The target is a DUF4430 domain-containing protein from Percomorphaceae.

Target sequence: MATLLPAALLLLLLPGSPAQDSTERSFSIVVSNSVTNAPSRTFKASVPFRGILLGGMRRLQDSDDGFRFEYKEDVNYGPFLESVNELAGCPDDRTYWELLVKKPNSQVLRPDVGIGCYIPSAGDEIILNFTKY

Starting minibinder sequence: SNPELDYMAKNLIPMLAQQSGPRAKAMAERLLEELRLYRRRGKVTEEQFESTRRQIEEIARSQ

In silico complex, binder last:
Amino acid sequence: MATLLPAALLLLLLPGSPAQDSTERSFSIVVSNSVTNAPSRTFKASVPFRGILLGGMRRLQDSDDGFRFEYKEDVNYGPFLESVNELAGCPDDRTYWELLVKKPNSQVLRPDVGIGCYIPSAGDEIILNFTKY
Amino acid sequence: SNPELDYMAKNLIPMLAQQSGPRAKAMAERLLEELRLYRRRGKVTEEQFESTRRQIEEIARSQ
Repeated sequence: MATLLPAALLLLLLPGSPAQDSTERSFSIVVSNSVTNAPSRTFKASVPFRGILLGGMRRLQDSDDGFRFEYKEDVNYGPFLESVNELAGCPDDRTYWELLVKKPNSQVLRPDVGIGCYIPSAGDEIILNFTKY
Repeated sequence: SNPELDYMAKNLIPMLAQQSGPRAKAMAERLLEELRLYRRRGKVTEEQFESTRRQIEEIARSQ
């Protein structure tokens, strides 16, 4: 005797919202300064699915007058972050913008790629920290 | 003045500081190769070579 699945169970197998995995990924950008210990600022940011951090930073700059940045490109090594909010790294002072990522589980990591390659996950906290090397 | 060394100091070394892990190690090795080439071509002094080499190795070690 064959046992059929209940109709309620089959309804639970219907596709969910079709756009959730193709929707934007929301994350935050924290701008901090370890040289002066000035208070940090936090911005809400987003990228499309599999969008790169540089794209999210450009989008934030276009939508929030409180966030500006500059980067330089090298043909071999790609873009690197030069300044945030008109504060530029200075080789004579050995200052630069450090990239860190705080994951939703509070783990902080230094990614092995820069702003031109990192793909933010939802809930990431991207830390742009002015510090010395 | 040496424009290749200036470009390295002002752009590539700060870029190295932003890298980590295997990319930082690979970039450091390439910068050291470029720096050795500058020395072979007489484009940097021995003092400039040693100072820049130490900086590259120090940054790569800390990343």

All structures and binding outcomes here are computed predictions, untested by experiment.

What does N11K/Q55F/I59V/S62Q do to the starting binder?

This mutant is predicted to bind better and becomes the template for further substitutions. In helix 3, F55 rests against the target's R94 and Y133, which Q55 only grazed. The ring may compensate for V59 loosening its contact with Y133 and K11 losing a hydrogen bond to target K72, though no substitution is tested alone.

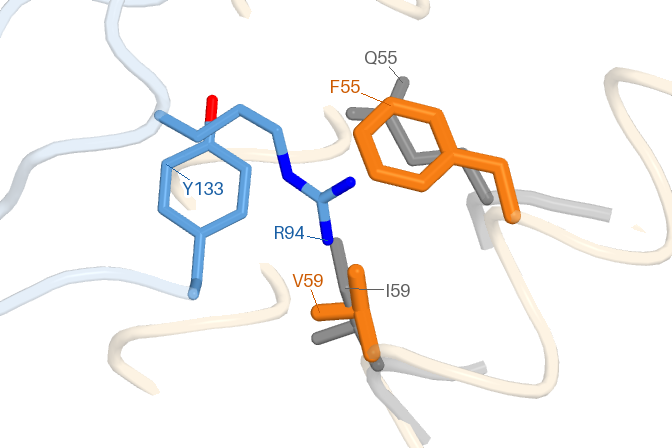
Q55F/I59V beside target R94 and Y133, with old side chains gray, new ones orange and target residues blue. In every panel, a dashed line is a polar contact in that particular model; the text counts only contacts that most of the models share.

How does P14D/F55I/E58D fare?

It is far inferior by the score and cannot be placed reliably on the target. In the template, P14 of helix 1 meets target F80, P91 and Y133, a largely nonpolar patch that probably suits aspartate poorly. The mutant also removes the F55 ring and shortens the acid paired with target R94.

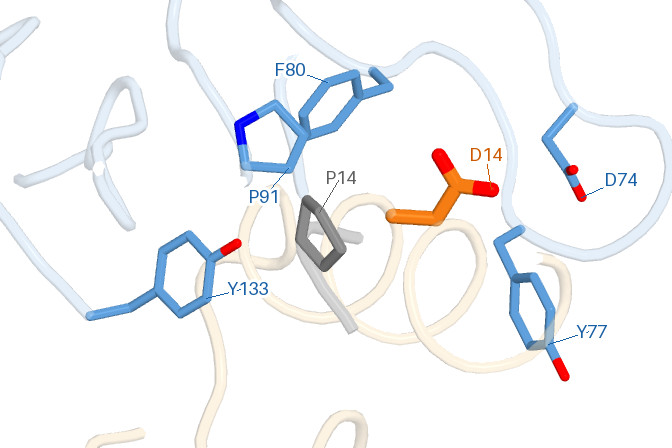
P14D overlaid on the template's pose, near target F80, P91 and Y133.

What happens with M15W/R23G/F55H?

The modelled interaction gets much weaker, leaving no dependable binding arrangement. The template's flexible M15, in helix 1, fits against target D74, Y77 and F80, where tryptophan may be too bulky. Glycine could also destabilize helix 2, and histidine makes position 55 more polar.

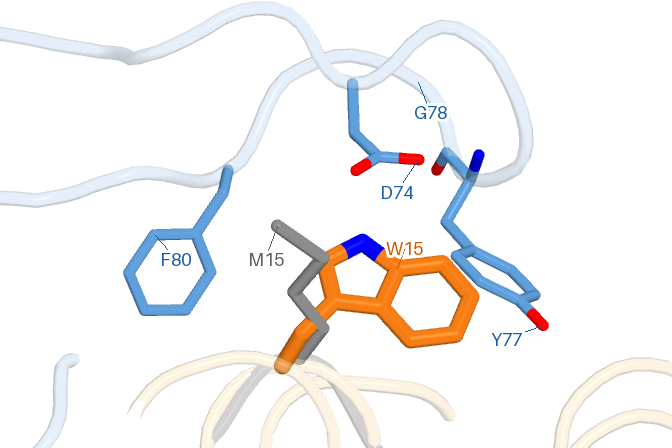
M15W overlaid on the template's pose, near target D74, Y77 and F80.

And with Y7E/M15R/Q62S?

Predicted binding is far worse, and the binder's placement is uncertain. Its Y7 and Q62 had little target contact to lose, so suspicion falls on the charged arginine replacing methionine beside two aromatic target residues.

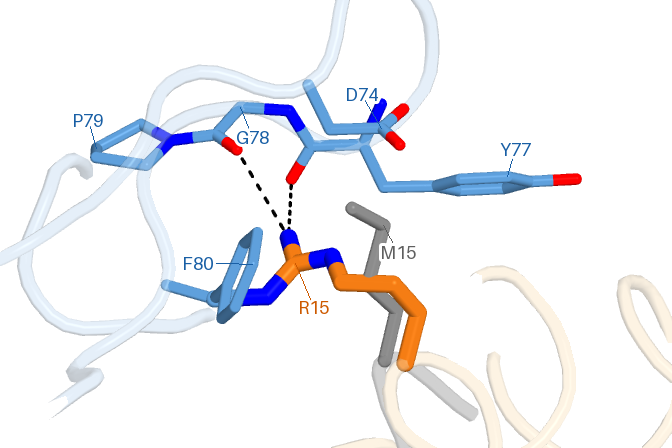
M15R with target D74, Y77 and F80.

What comes of R30K/F55V?

By the score it is far inferior, with no trustworthy complex to inspect. Lysine keeps the charge of binder R30, which only brushed target N76 and Y77. The likelier cause is valine, which lacks phenylalanine's reach toward target R94 and Y133.

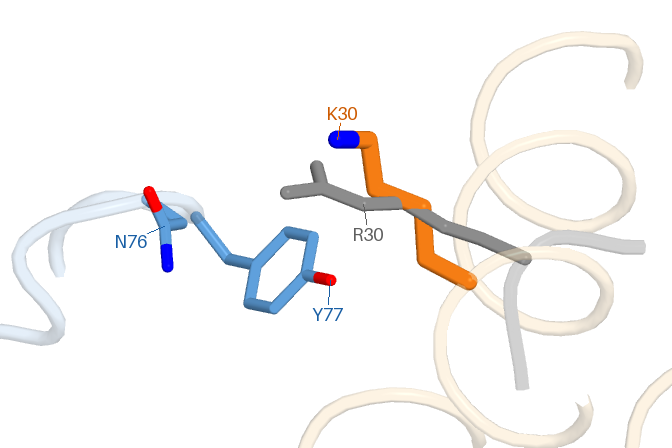
R30K beside target N76 and Y77.

How does Q18K/F55Y compare with the template?

It is predicted to bind much worse, and its docking is unresolved. The template's Q18, in helix 1, nestles among target F80, L81 and Y96 and hydrogen bonds to the backbone of L81 and W97. Lysine cannot both donate and accept hydrogen bonds as that amide can, although the hydroxyl added at binder position 55 may also matter.

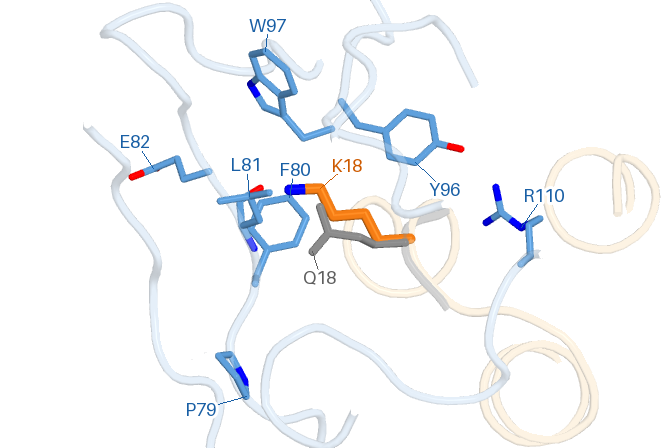
Q18K overlaid on the template's pose, among target F80, L81, Y96 and W97.

What is the effect of A24K/R61A?

The modelled interaction gets stronger, and this becomes the template. Neither original residue touched the target consistently. Binder Q62 now settles against target Y133, but K24 brings a like charge near target R110, and binder Q63 loses a hydrogen bond to that arginine. These contacts do not clearly explain the gain.

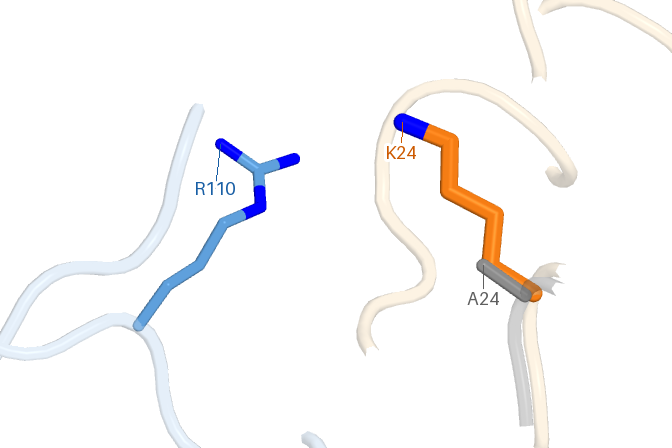
A24K near target R110.

Where does K11N/M15R/A17L/F55H lead?

To a much weaker modelled interaction. Binder R15 gains hydrogen bonds to the backbone of target K72 and G78 but gives up methionine's packing with D74 and Y77. L17 loses alanine's backbone hydrogen bond to target R110, and H55 merely skims target R94. The new polar contacts apparently cannot replace what is lost.

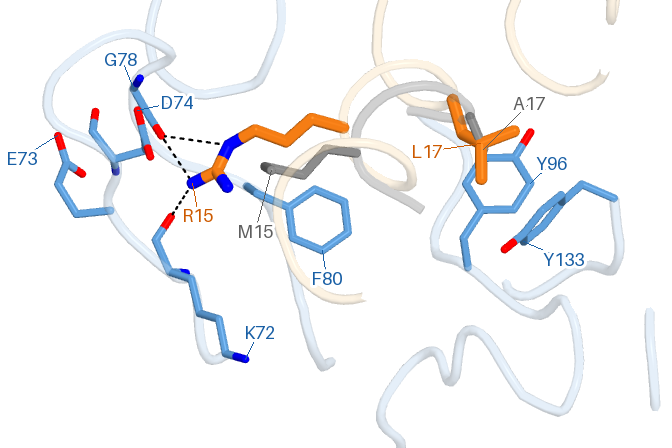
M15R/A17L with target K72, G78, F80, Y96 and Y133.

What about A17M/S20Q/Q62V/Q63F?

This mutant is inferior by the score. Binder positions 17 and 20 still touch the target but lose their hydrogen bonds to its R110 and P111, suggesting that small residues fit this loop better. V62 also leaves target Y133, and the salt bridge from binder E58 to target R94 disappears.

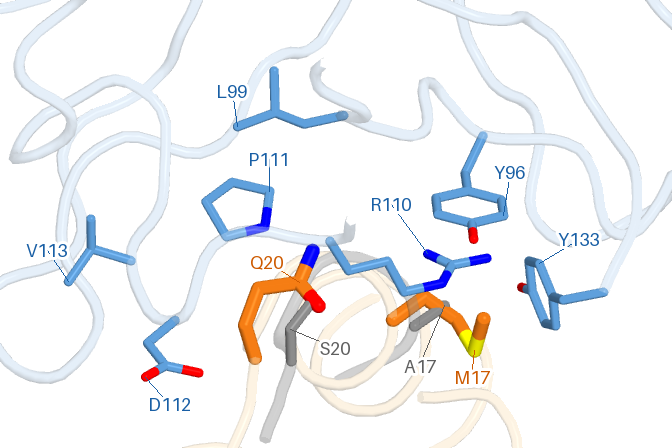
A17M/S20Q with target Y96, R110, P111, D112 and Y133.

Does M15W/S20A/A26P/M27T change the prediction?

Yes, it is predicted to bind far worse. W15 keeps target Y77 and F80 but loses D74, A20 lacks serine's hydrogen bonds to target R110 and P111, and T27 no longer reaches Y77. Proline may also distort helix 2, so the blame cannot be assigned to one substitution.

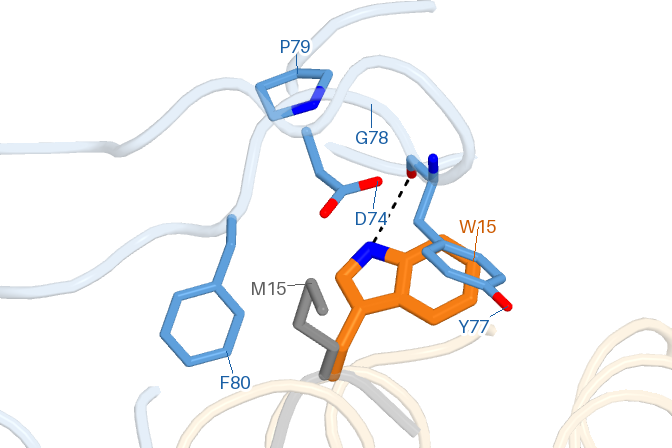
M15W beside target D74, Y77 and F80.

What does P14D/M27E/F55V/E58D yield?

A far inferior design by the score, without a credible docked position. Acids replace the binder's nonpolar contacts with target F80, P91 and Y77, while shorter side chains face target R94. Any of these could contribute.

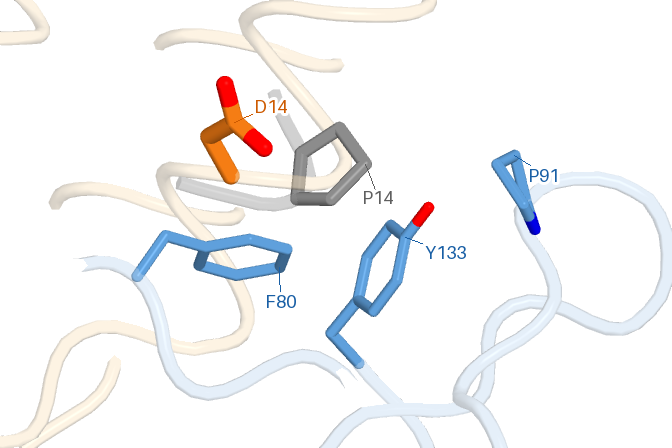
P14D overlaid on the template's pose, beside target F80, P91 and Y133.

How does the binder respond to E4P/L12N/S51A?

It is superior by the score, and the mutant becomes the template. None of these positions, in helices 1 and 3, holds a lasting target contact before or after. An effect on the binder's own fold is possible, but the contacts offer no explanation.

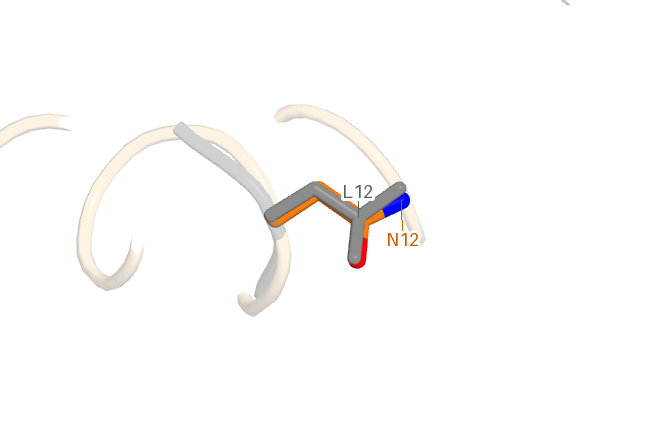
L12N, with no target residue close enough to be drawn.

What follows from K10A/M15Y/E58M?

The modelled interaction weakens greatly, and no reliable complex emerges. In the template, K10 lies against target P91 and E58 pairs with target R94. The mutant trims the first, removes the charge of the second and puts a rigid ring in place of M15, each a plausible cost.

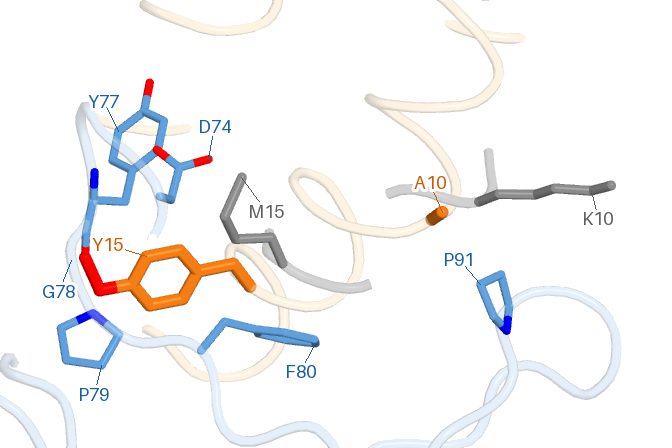
K10A/M15Y with target D74, Y77, F80 and P91.

What if the substitutions are Q18L/Q62V?

The mutant is predicted to bind far worse, with its position left in doubt. Leucine is close to glutamine in size, but its side chain cannot hydrogen bond to the backbone of target L81 and W97. Valine may also forfeit binder Q62's contact with target Y133.

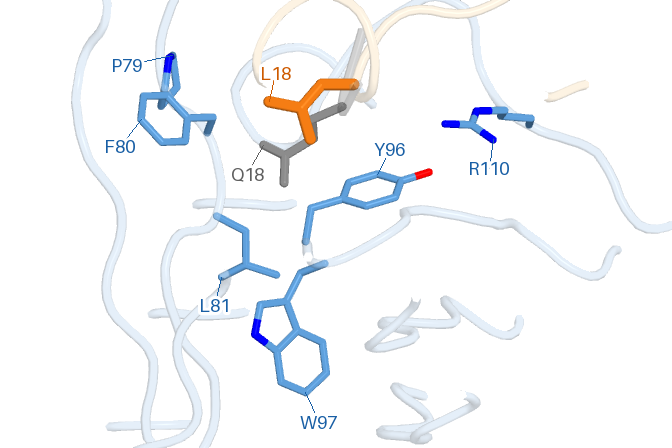
Q18L among target F80, L81, Y96 and W97.

How does Q18E/F55L turn out?

It is far inferior by the score. Despite having glutamine's shape, E18 loses the hydrogen bonds to target L81 and W97 and only grazes the site, perhaps because it is charged and lacks a side-chain donor. L55 also loses phenylalanine's packing, keeping just a faint contact with target R94.

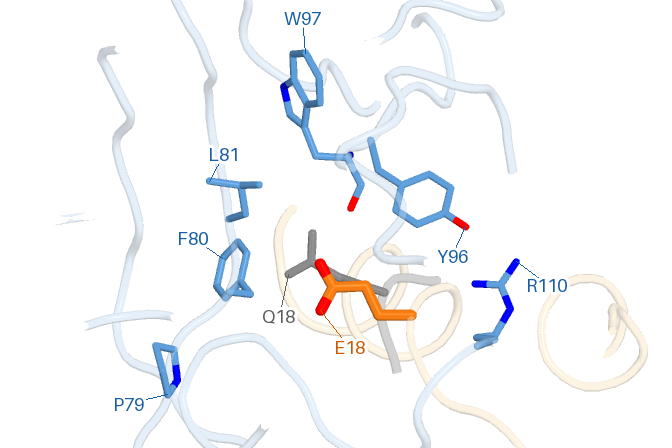
Q18E with target F80, L81, Y96 and W97.

What does Q18F/Q19I do?

It makes the modelled interaction much weaker. F18 still lies against target F80 and Y96, and I19 meets target Y77 more closely than glutamine did, but the hydrogen bonds to the backbone of target L81 and W97 are gone. Nonpolar packing seems a poor substitute for them.

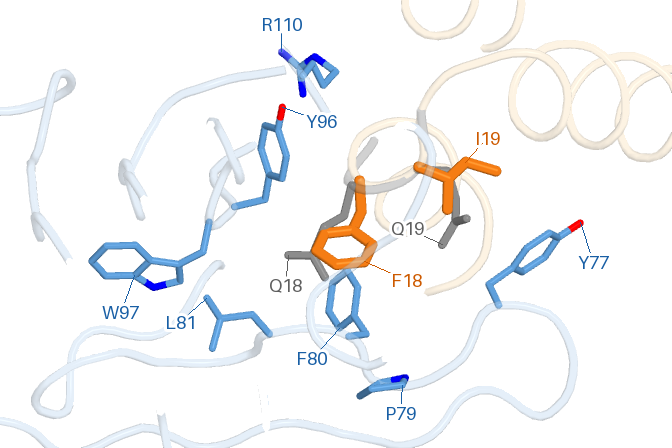
Q18F/Q19I with target Y77, F80, L81, Y96 and W97.

What is the result of M27L/Q62H?

The design is predicted to bind worse. L27 preserves the contact with target Y77, while H62 keeps target Y133 and adds hydrogen bonds to target Y96 and the K132 backbone. However, binder A17 and S20 lose their hydrogen bonds to target R110, which may outweigh those additions.

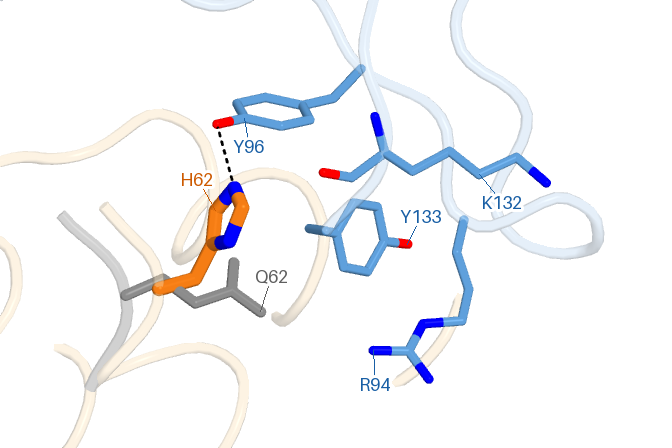
Q62H beside target Y96, K132 and Y133.

Which design is best overall?

The template carrying E4P/N11K/L12N/A24K/S51A/Q55F/I59V/R61A/S62Q, which is predicted to bind far better than the start.

Final sequence: SNPPLDYMAKKNIPMLAQQSGPRKKAMAERLLEELRLYRRRGKVTEEQFEATRRFIEEVAAQQ

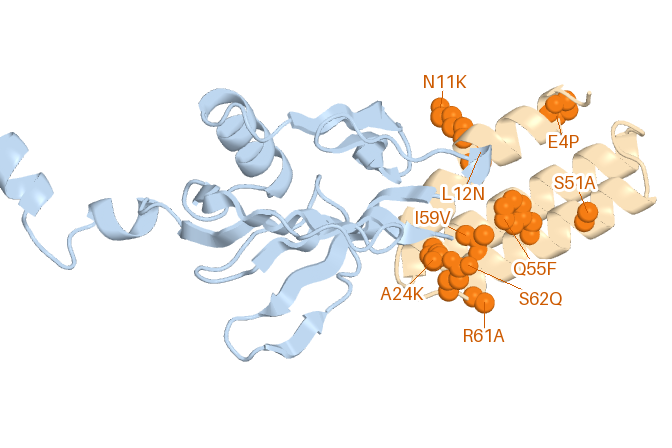
The final complex, with the target pale blue, the binder pale orange and side chains that differ from the start as orange spheres.

What does this target want from a binder?

The predictions favor a helix 1 that combines nonpolar packing with hydrogen bonds to the target's backbone: P14 against target F80 and P91, a flexible M15 against target D74, Y77 and F80, and the Q18 amide bonded to target L81 and W97. They favor small residues, A17 and S20, beside target R110, and a nonpolar M27 from helix 2 against target Y77. In helix 3, the preferred F55 covers target R94 and Y133 while E58 pairs with R94, and the nearby binder Q62 adds contact with Y133.

The predictions disfavor mutants that put an acid at binder position 14, a ring or charge at 15, larger residues at 17 or 20, or a replacement at 18 or 55. Since every mutant combines substitutions, these preferences are inferences. Added contacts elsewhere do not appear to repay the loss of these central ones.